Design review: a two-helix minibinder against the tryptophan-lined face of a coral protein

The most distinctive feature of this site is a tryptophan held out on a loop, a broad, flat, mostly nonpolar surface with asparagines close by in the sequence. It belongs to oncoprotein-induced transcript 3 protein from Acroporidae, a family of stony corals, and the chain used here may be a single domain of it. The binder is a minibinder of 69 residues. Everything below, structures and binding outcomes alike, comes from a structure prediction model and not from an experiment, so whether any of these designs really binds is unknown.

Target sequence: MEDFELTAFPKALLFMQVAVHLHAISTDPECNTYIVNRETDRSVMFLTDGSSDLKCDSTLAAGWYRFNSTAGSKMPTTCIRKNRCHTHASGWLNGAHPSPQEGIVNRIVCFNWNSNCCNWQTSIRVRNCGLFYVYYLTKPSPCYLRYCVTH
Starting binder sequence: QDEEDKAIIKYHDDLFNRYVNLGQAVEKDGGKDKKTKKAFEEAKAEPPSAYKKKNAAIKRRKARKAAQQ

A model of the two together, with the target as the first chain:
Amino acid sequence: MEDFELTAFPKALLFMQVAVHLHAISTDPECNTYIVNRETDRSVMFLTDGSSDLKCDSTLAAGWYRFNSTAGSKMPTTCIRKNRCHTHASGWLNGAHPSPQEGIVNRIVCFNWNSNCCNWQTSIRVRNCGLFYVYYLTKPSPCYLRYCVTH
Amino acid sequence: QDEEDKAIIKYHDDLFNRYVNLGQAVEKDGGKDKKTKKAFEEAKAEPPSAYKKKNAAIKRRKARKAAQQ
């Protein structure tokens, strides 16, 4: 690093060091390292009409995920009709997303089938990283259960 | 078109309900009934295969009708 940058940047360098330091310290590992999911057919608007092979999350690797696609960036928080999200049993977050100050919260995901919005459940974790949510997802069972995404 | 789409949805719903019902039966008896367990494993494998065959036939039918329009 050149000396003129240090002397020309005393306040800017301090501000950059604080911003970089806050980024590295203020963001927990799950806000810095996560699996990005870009599957657009997780959209609550994706009608599962049988025109293509259905998907399920029964082989989903456990870990922290961020949804970032045209399907949206978060899980829906109201019951989603069956046969959405390119699966049979549509998965939705049964509870509010946390504030950034709440840290990691435990939540239930419900999977809707027939007249039961919570016919199956998984326990997940959620973190509000300020600009986006991250979800610690575990695989549901049986197959043809899938986590949905919305805006 | 709407009637055909309803039949496809009902077909998939029926297959998934059978899969779910068999899985619940296997869980209830701990897998002791070998016929039920075998039927569950076949139903578990069948939905992807059945969907592919049905979907291919539907796609061919829709393509023919669109070509007539």

The loop tryptophan is W113 of the target. Beside it lie N114 and N119, and a second tryptophan, W120, sits on a strand. H88 and the loop around G50 form another part of the site, K82 brings a positive charge, and a stretch running from S141 through P142, C143 and Y144 leads into L145. The site is therefore mixed: aromatic and nonpolar surface, broken up by polar groups that would prefer a partner. In what follows, the incumbent is the best design so far, and each variant is compared with it.

The first variant carries H12F + E27D, both on the binder's first helix. The starting design has no pose the model is sure of, so nothing reliable can be said about what H12 or E27 touches. Position 12 trades a polar ring for a nonpolar one, while position 27 keeps its negative charge on a shorter side chain. Together the substitutions are predicted to be strongly beneficial, and both are carried forward. In the new pose F12 rests against G50 of the target, whereas D27 has no lasting contact. The nonpolar ring may favor burial at position 12, but the substitutions arrive together and neither can be given the credit.

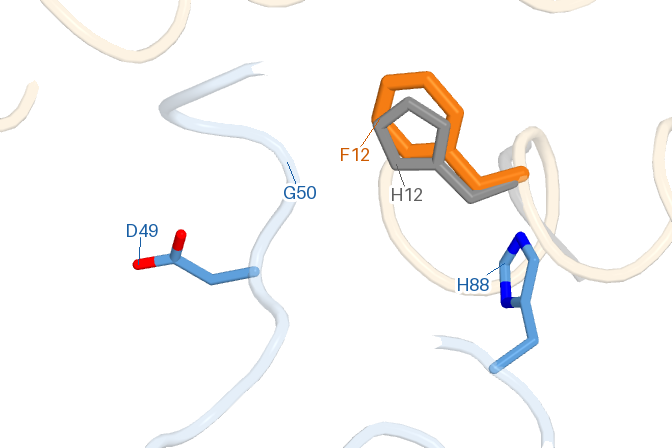
Close-up of H12F, with target residues D49, G50 and H88 drawn; the old side chain is gray, the new one orange and the target blue. In every panel, a dashed line is a polar contact in that particular model; the text goes by what most predictions agree on, which may be fewer bonds.

The next variant is I58T, on the second helix. In the incumbent, I58 lies against G50 and S51 of the target, a nonpolar side chain covering a loop. Threonine is shorter and carries a hydroxyl. The substitution is predicted to destabilize the complex severely, and I58 stays. The model no longer settles on a placement for the variant, so there are no new contacts to read. Lost nonpolar surface is a plausible reason.

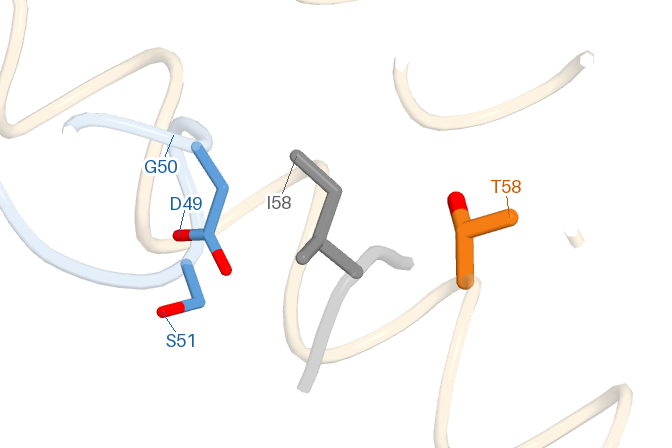
Close-up of I58T, the variant laid onto the incumbent's pose, with target residues D49, G50 and S51 drawn.

F16V changes the middle of the first helix. F16 is in the thick of the site, touching H88, W113, W120 and Y144 of the target. Valine is also nonpolar but much smaller, and it cannot cover as much. The variant is predicted to be beneficial, and V16 joins the incumbent. V16 keeps W113 and Y144 while the whole pose shifts. The backbone of D13 now hydrogen-bonds to W113, and N17 hydrogen-bonds to N119 and packs against W120. In exchange, F12 leaves G50, D13 loses a hydrogen bond to N83, and N17 loses one to W113. A smaller side chain at 16 may let its neighbors settle closer to the target.

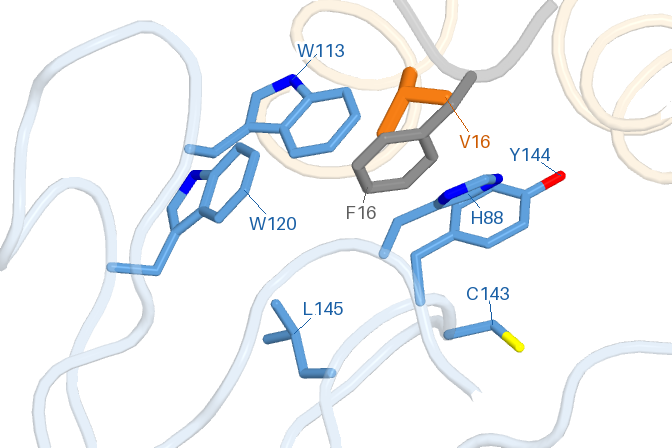
Close-up of F16V, with target residues H88, W113, W120, C143, Y144 and L145 drawn.

P47D is on the second helix. P47 makes only slight contact with Y144 of the target, so little seems to be at stake in the direct interface. Aspartate replaces a compact nonpolar residue with a negative charge. The model predicts this to be highly damaging, and P47 is retained. No trustworthy pose remains. A charge facing an aromatic neighbor may be unwelcome, though so light a contact does not explain so large a loss.

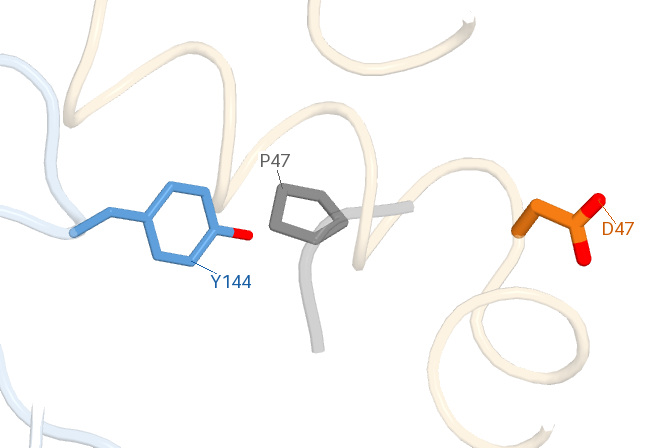
Close-up of P47D, the variant laid onto the incumbent's pose, with target residue Y144 drawn.

G23A adds a single methyl group to the first helix. G23 has no side chain and only grazes P142 of the target. Alanine is usually comfortable in a helix, so the question is whether there is room for it. The substitution is predicted to be strongly deleterious, and G23 remains. The predicted binding mode is lost along with the glycine contact. The added methyl may crowd the space near P142, but the contacts alone do not establish this.

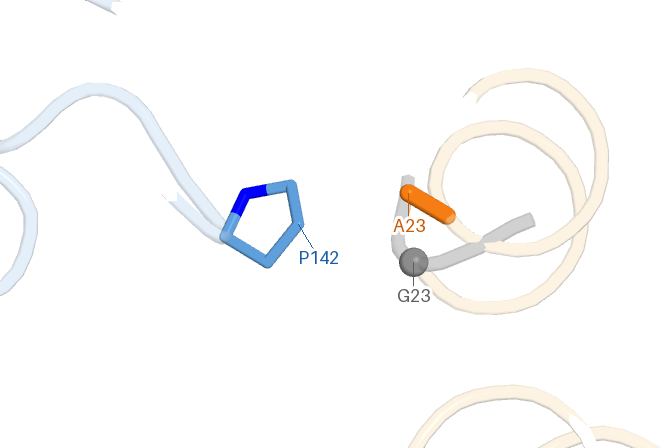
Close-up of G23A, the variant laid onto the incumbent's pose, with target residue P142 drawn.

N17Q lengthens a side chain and keeps its amide. N17 packs against W113 and W120 of the target and hydrogen-bonds to N119. The longer version is predicted to stabilize the complex, a plain improvement, and Q17 enters the incumbent. It still bonds to N119 and packs on W120, and it adds a hydrogen bond to N114, while its packing on W113 is no longer seen. The extra length probably helps the amide serve both asparagines.

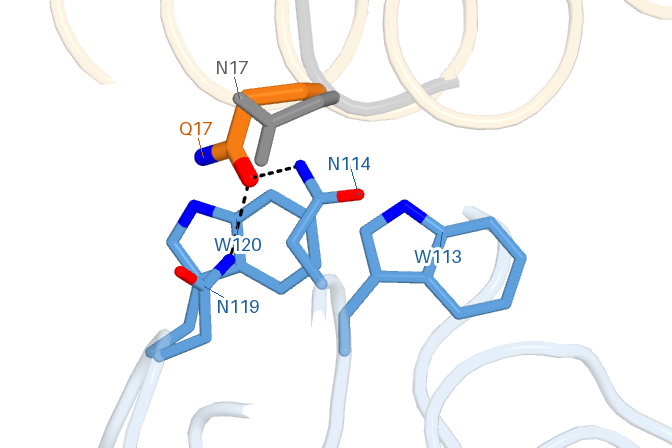
Close-up of N17Q, with target residues W113, N114, N119 and W120 drawn.

V20I tests a slightly larger nonpolar residue on the first helix. V20 is well buried, against W120, P142, Y144 and L145 of the target. Isoleucine has the same character and just one more carbon. Even so, the substitution is predicted to be severely damaging, and V20 is kept. I20 holds on to W120, P142 and L145 but not Y144, and elsewhere the binder's Y51 comes away from G50 and H88. The pocket may have little room to spare, yet the surviving contacts do not fully account for the size of the drop.

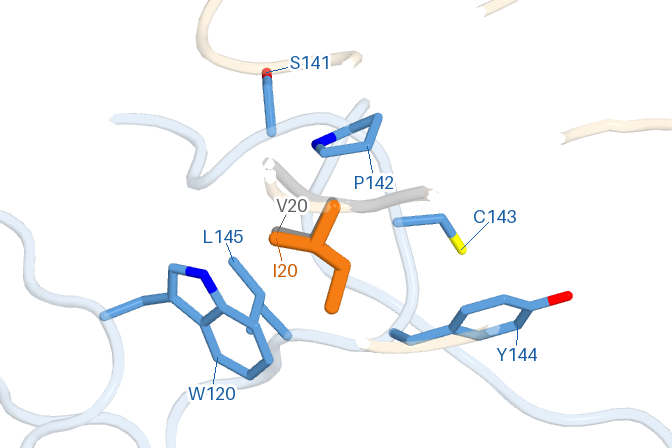
Close-up of V20I, with target residues W120, S141, P142, C143, Y144 and L145 drawn.

F12A returns to position 12. In the present incumbent, F12 packs against H88 and W113 of the target. Alanine leaves only a methyl group where the ring was. The variant is predicted to be strongly deleterious, so F12 stays. A12 keeps no steady contact with the target. The likely cause is the loss of nonpolar bulk between H88 and W113.

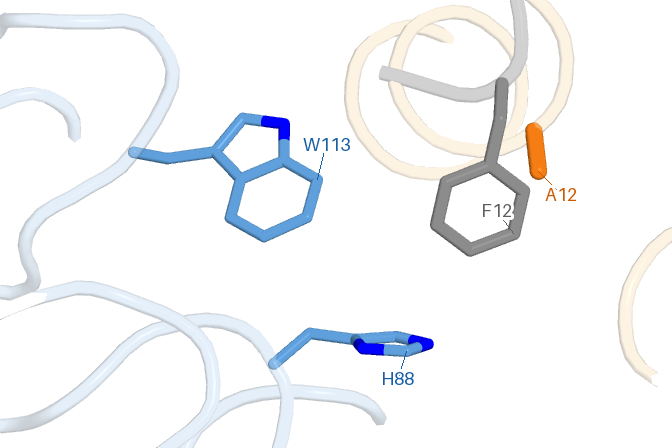
Close-up of F12A, with target residues H88 and W113 drawn.

P47Y puts a large aromatic side chain on the second helix. By now P47 packs properly against Y144 of the target. Tyrosine is far bigger, with a hydroxyl at its tip. The substitution is predicted to be advantageous, and Y47 is carried forward. It packs on both H88 and Y144 and hydrogen-bonds to H88, while D27 gives up a hydrogen bond to S141. Greater aromatic surface combined with a polar group seems to suit this mixed patch.

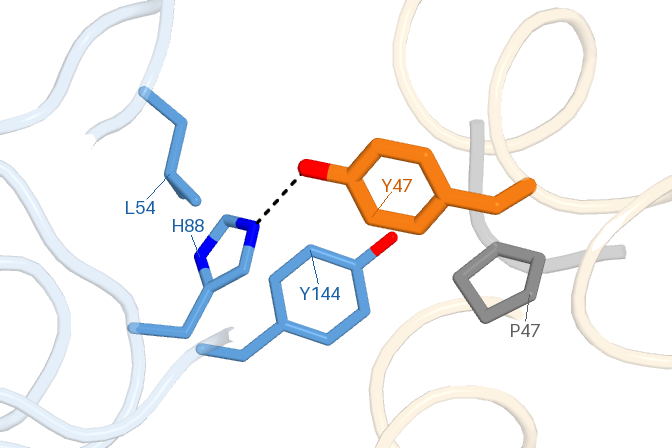
Close-up of P47Y, with target residues L54, H88 and Y144 drawn.

D13M removes a charge from the first helix. D13 forms a salt bridge with K82 of the target, packs against W113, and hydrogen-bonds to W113 through its own backbone. Methionine is longer and nonpolar; it could in principle lie on a tryptophan, but it cannot pair with a lysine. It is predicted to destabilize the complex severely, and D13 is kept. M13 makes no lasting contact with the target at all. Leaving K82 without its negative partner is a reasonable explanation.

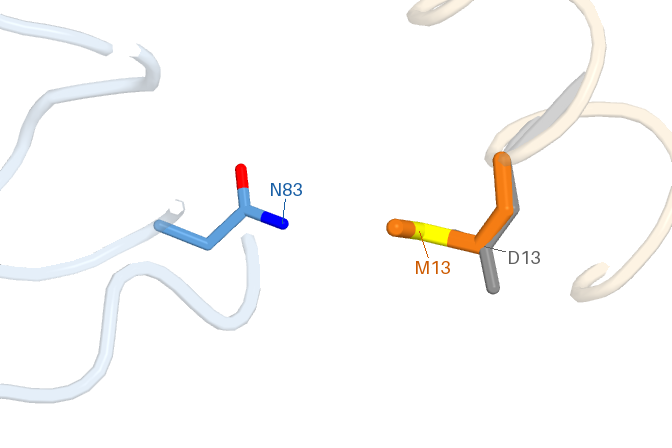
Close-up of D13M, with the incumbent binder laid onto the variant's pose and target residue N83 drawn.

Q17I + Q24E changes two positions on the first helix. Q17 packs against W113 and W120 of the target and hydrogen-bonds to N114 and N119. The side chain of Q24 hydrogen-bonds to the backbone of S141. Isoleucine would keep nonpolar bulk but lose the amide, and glutamate would bring a negative charge in place of a neutral group. Together they are predicted to be highly deleterious, and both glutamines stay. The variant has no convincing pose. Isoleucine's inability to hydrogen-bond with the asparagines may contribute, but the pair does not show which substitution does the harm.

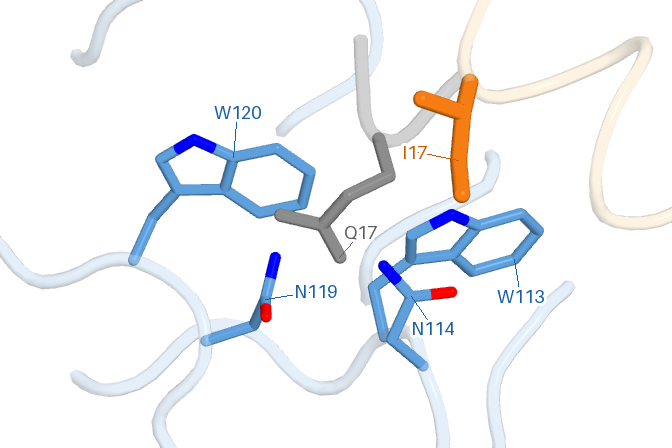
Close-up of Q17I, with target residues W113, N114, N119 and W120 drawn.

F12L asks whether position 12 needs a ring or merely bulk. F12 still packs against H88 and W113 of the target. Leucine is nonpolar and fairly large, but not aromatic. The substitution is predicted to be neutral, and the incumbent keeps F12. L12 only brushes H88, while Y47 picks up packing on L54. Nonpolar size may matter more here than aromaticity, which also fits the poor showing of alanine.

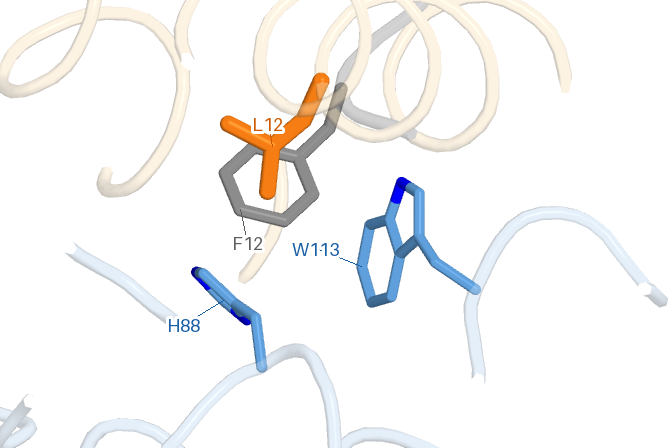
Close-up of F12L, with target residues H88 and W113 drawn.

D14E lengthens an acidic side chain next to D13. D14 makes only glancing contact with N114 of the target, and the charge is the same in both versions. The variant is predicted to be tolerated, with no real change, and D14 remains in place. E14 has no steady contact. So slight a contact, with the charge preserved, leaves little to gain or lose.

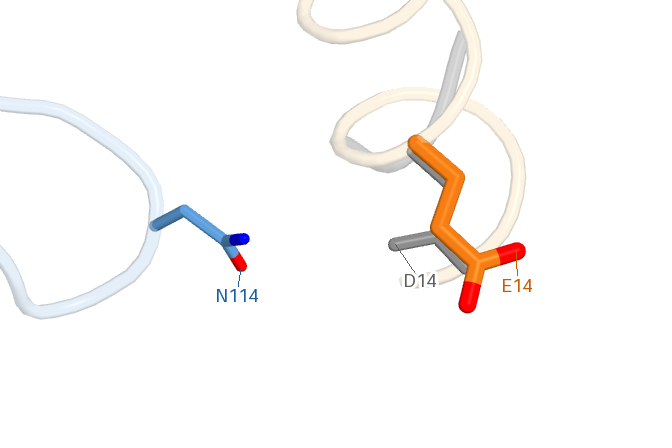
Close-up of D14E, with target residue N114 drawn.

V20E places a charge where V20 packs against W120, P142 and L145 of the target. Glutamate is longer than valine and would have to bring its negative charge into nonpolar surroundings. The model predicts a severely damaging effect, and V20 is retained. No reliable pose survives. Burying a charge against nonpolar neighbors is costly, which is the likely reason.

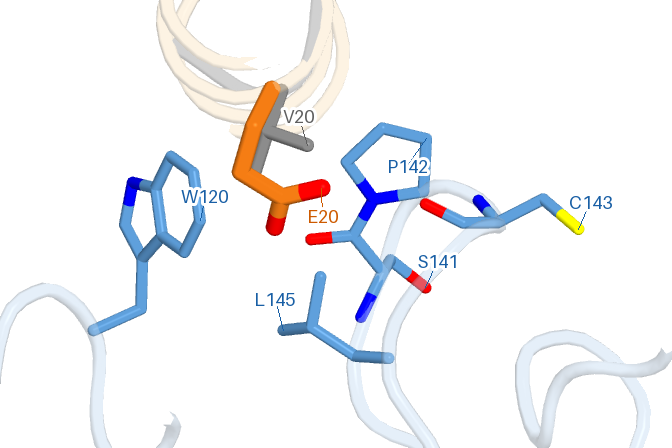
Close-up of V20E, the variant laid onto the incumbent's pose, with target residues W120, S141, P142, C143 and L145 drawn.

V16I makes position 16 somewhat larger again. V16 packs against W113 of the target, and isoleucine offers a little more nonpolar surface. The substitution is predicted to be neutral, so V16 stays. I16 touches Y144 as well as W113, and Y47 gains packing on L54. The added contacts bring no predicted advantage, and nothing in them says why.

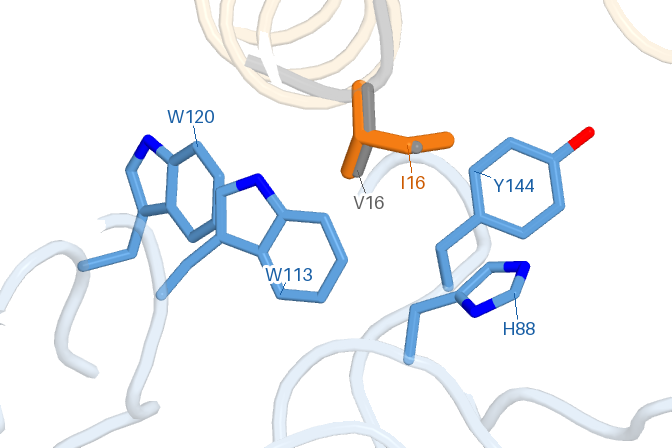
Close-up of V16I, with target residues H88, W113, W120 and Y144 drawn.

Q24Y + Y47E changes both helices at once. Q24 hydrogen-bonds through its side chain to the backbone of S141 of the target, and Y47 packs on H88 and Y144 while hydrogen-bonding to H88. The variant puts an aromatic ring at 24 and a negative charge at 47. It is predicted to be strongly deleterious, and neither substitution is kept. The model finds no confident arrangement. Losing the aromatic surface at 47 may be part of it, but the effects of the two substitutions cannot be separated.

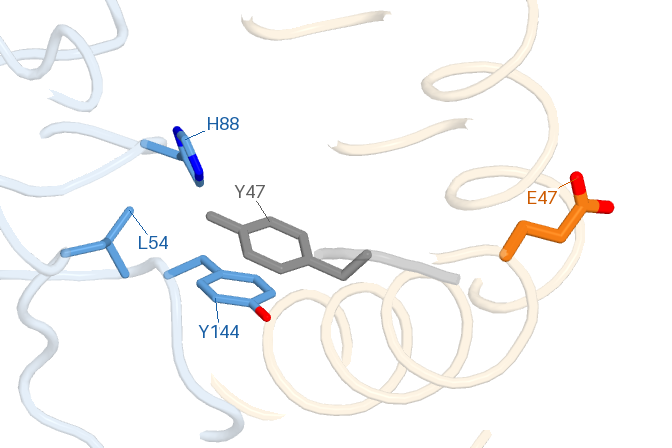
Close-up of Y47E, the variant laid onto the incumbent's pose, with target residues L54, H88 and Y144 drawn.

Q17N shortens the amide side chain at 17. Q17 packs against W113 and W120 of the target and hydrogen-bonds to N114 and N119. Asparagine has the same end group on a shorter reach. This time the exchange is predicted to be neutral, and Q17 stays. N17 keeps its bond to N119 and packs on W113, N114 and W120. Packing on N114 may make up for the hydrogen bond lost there, so the advantage of glutamine appears to depend on the rest of the design.

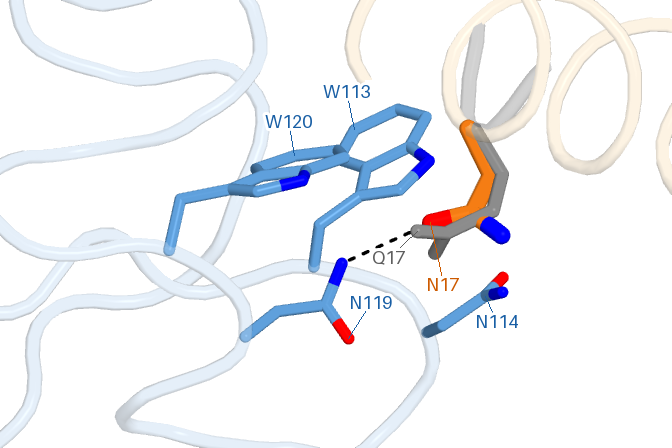
Close-up of Q17N, with target residues W113, N114, N119 and W120 drawn.

Y47S strips the ring from position 47 and leaves a small hydroxyl. Y47 packs on H88 and Y144 of the target and hydrogen-bonds to H88. The substitution is predicted to be plainly deleterious, though less so than the most damaging variants, and Y47 is kept. S47 hydrogen-bonds to Y144. Elsewhere V20 packs on Y144, D27 hydrogen-bonds to S141, and Y51 packs on L54. These gains do not make up the difference, probably because serine cannot replace the ring's surface.

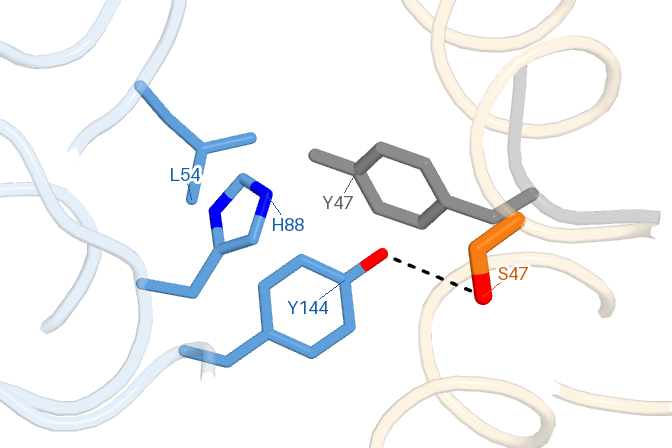
Close-up of Y47S, with target residues L54, H88 and Y144 drawn.

The best design overall is therefore the incumbent that carries H12F, E27D, F16V, N17Q and P47Y. It is predicted to be far better than the starting design, and its modelled interface is confident.

Best binder sequence: QDEEDKAIIKYFDDLVQRYVNLGQAVDKDGGKDKKTKKAFEEAKAEYPSAYKKKNAAIKRRKARKAAQQ

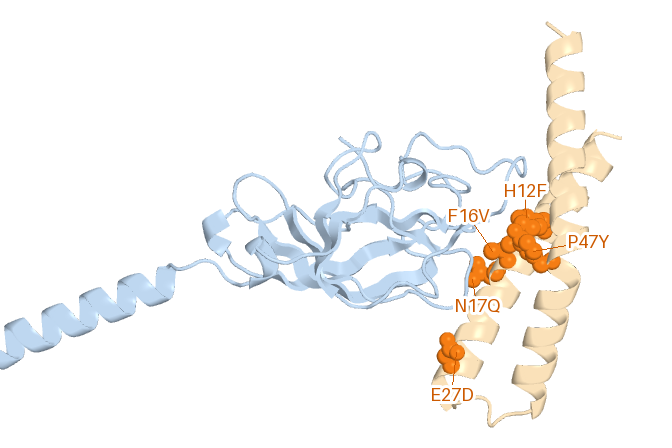
The whole complex of the best design, with the target in pale blue, the binder in pale orange and the side chains that differ from the start shown as orange spheres.

What this target wants, as far as the predictions go, is a first helix that lays nonpolar side chains against the tryptophans and places polar ones exactly where the target has partners for them. Position 12 favors nonpolar bulk near H88 and W113: phenylalanine and leucine are modelled as equivalent, alanine as far too small. Position 16 favors a modest nonpolar residue; valine is predicted to be better than phenylalanine, and isoleucine does equally well. Position 20 is stricter. Valine suits W120, P142 and L145, and the predictions disfavor both the slightly larger isoleucine and the charged glutamate.

Among the polar positions, the predictions favor keeping an acid at 13, where D13 pairs with K82, and an amide at 17, near N114 and N119. Glutamine and asparagine both serve at 17, with no lasting preference between them. Q24, which reaches the backbone of S141, looks worth keeping, but it was changed only alongside other positions, so its own importance is unproven. G23 is best left alone, since even a methyl group there is predicted to be costly. Position 14 matters little so long as the acid remains.

On the second helix, position 47 favors tyrosine, which offers a ring to H88 and Y144 and a hydrogen bond to H88. Serine is predicted to be worse, aspartate was strongly unfavorable when proline was the incumbent, and glutamate failed only in company with another substitution. Y51, in contact with G50 and H88, was never varied and is a sensible residue to preserve. Threonine at 58 is also disfavored, although that was seen in an earlier pose and I58 is not among the main contacts of the best design. Above all, the predictions advise against putting charge into the nonpolar patch around W120, P142 and L145, against taking it away opposite K82, and against assuming that a larger side chain or an extra contact will improve binding.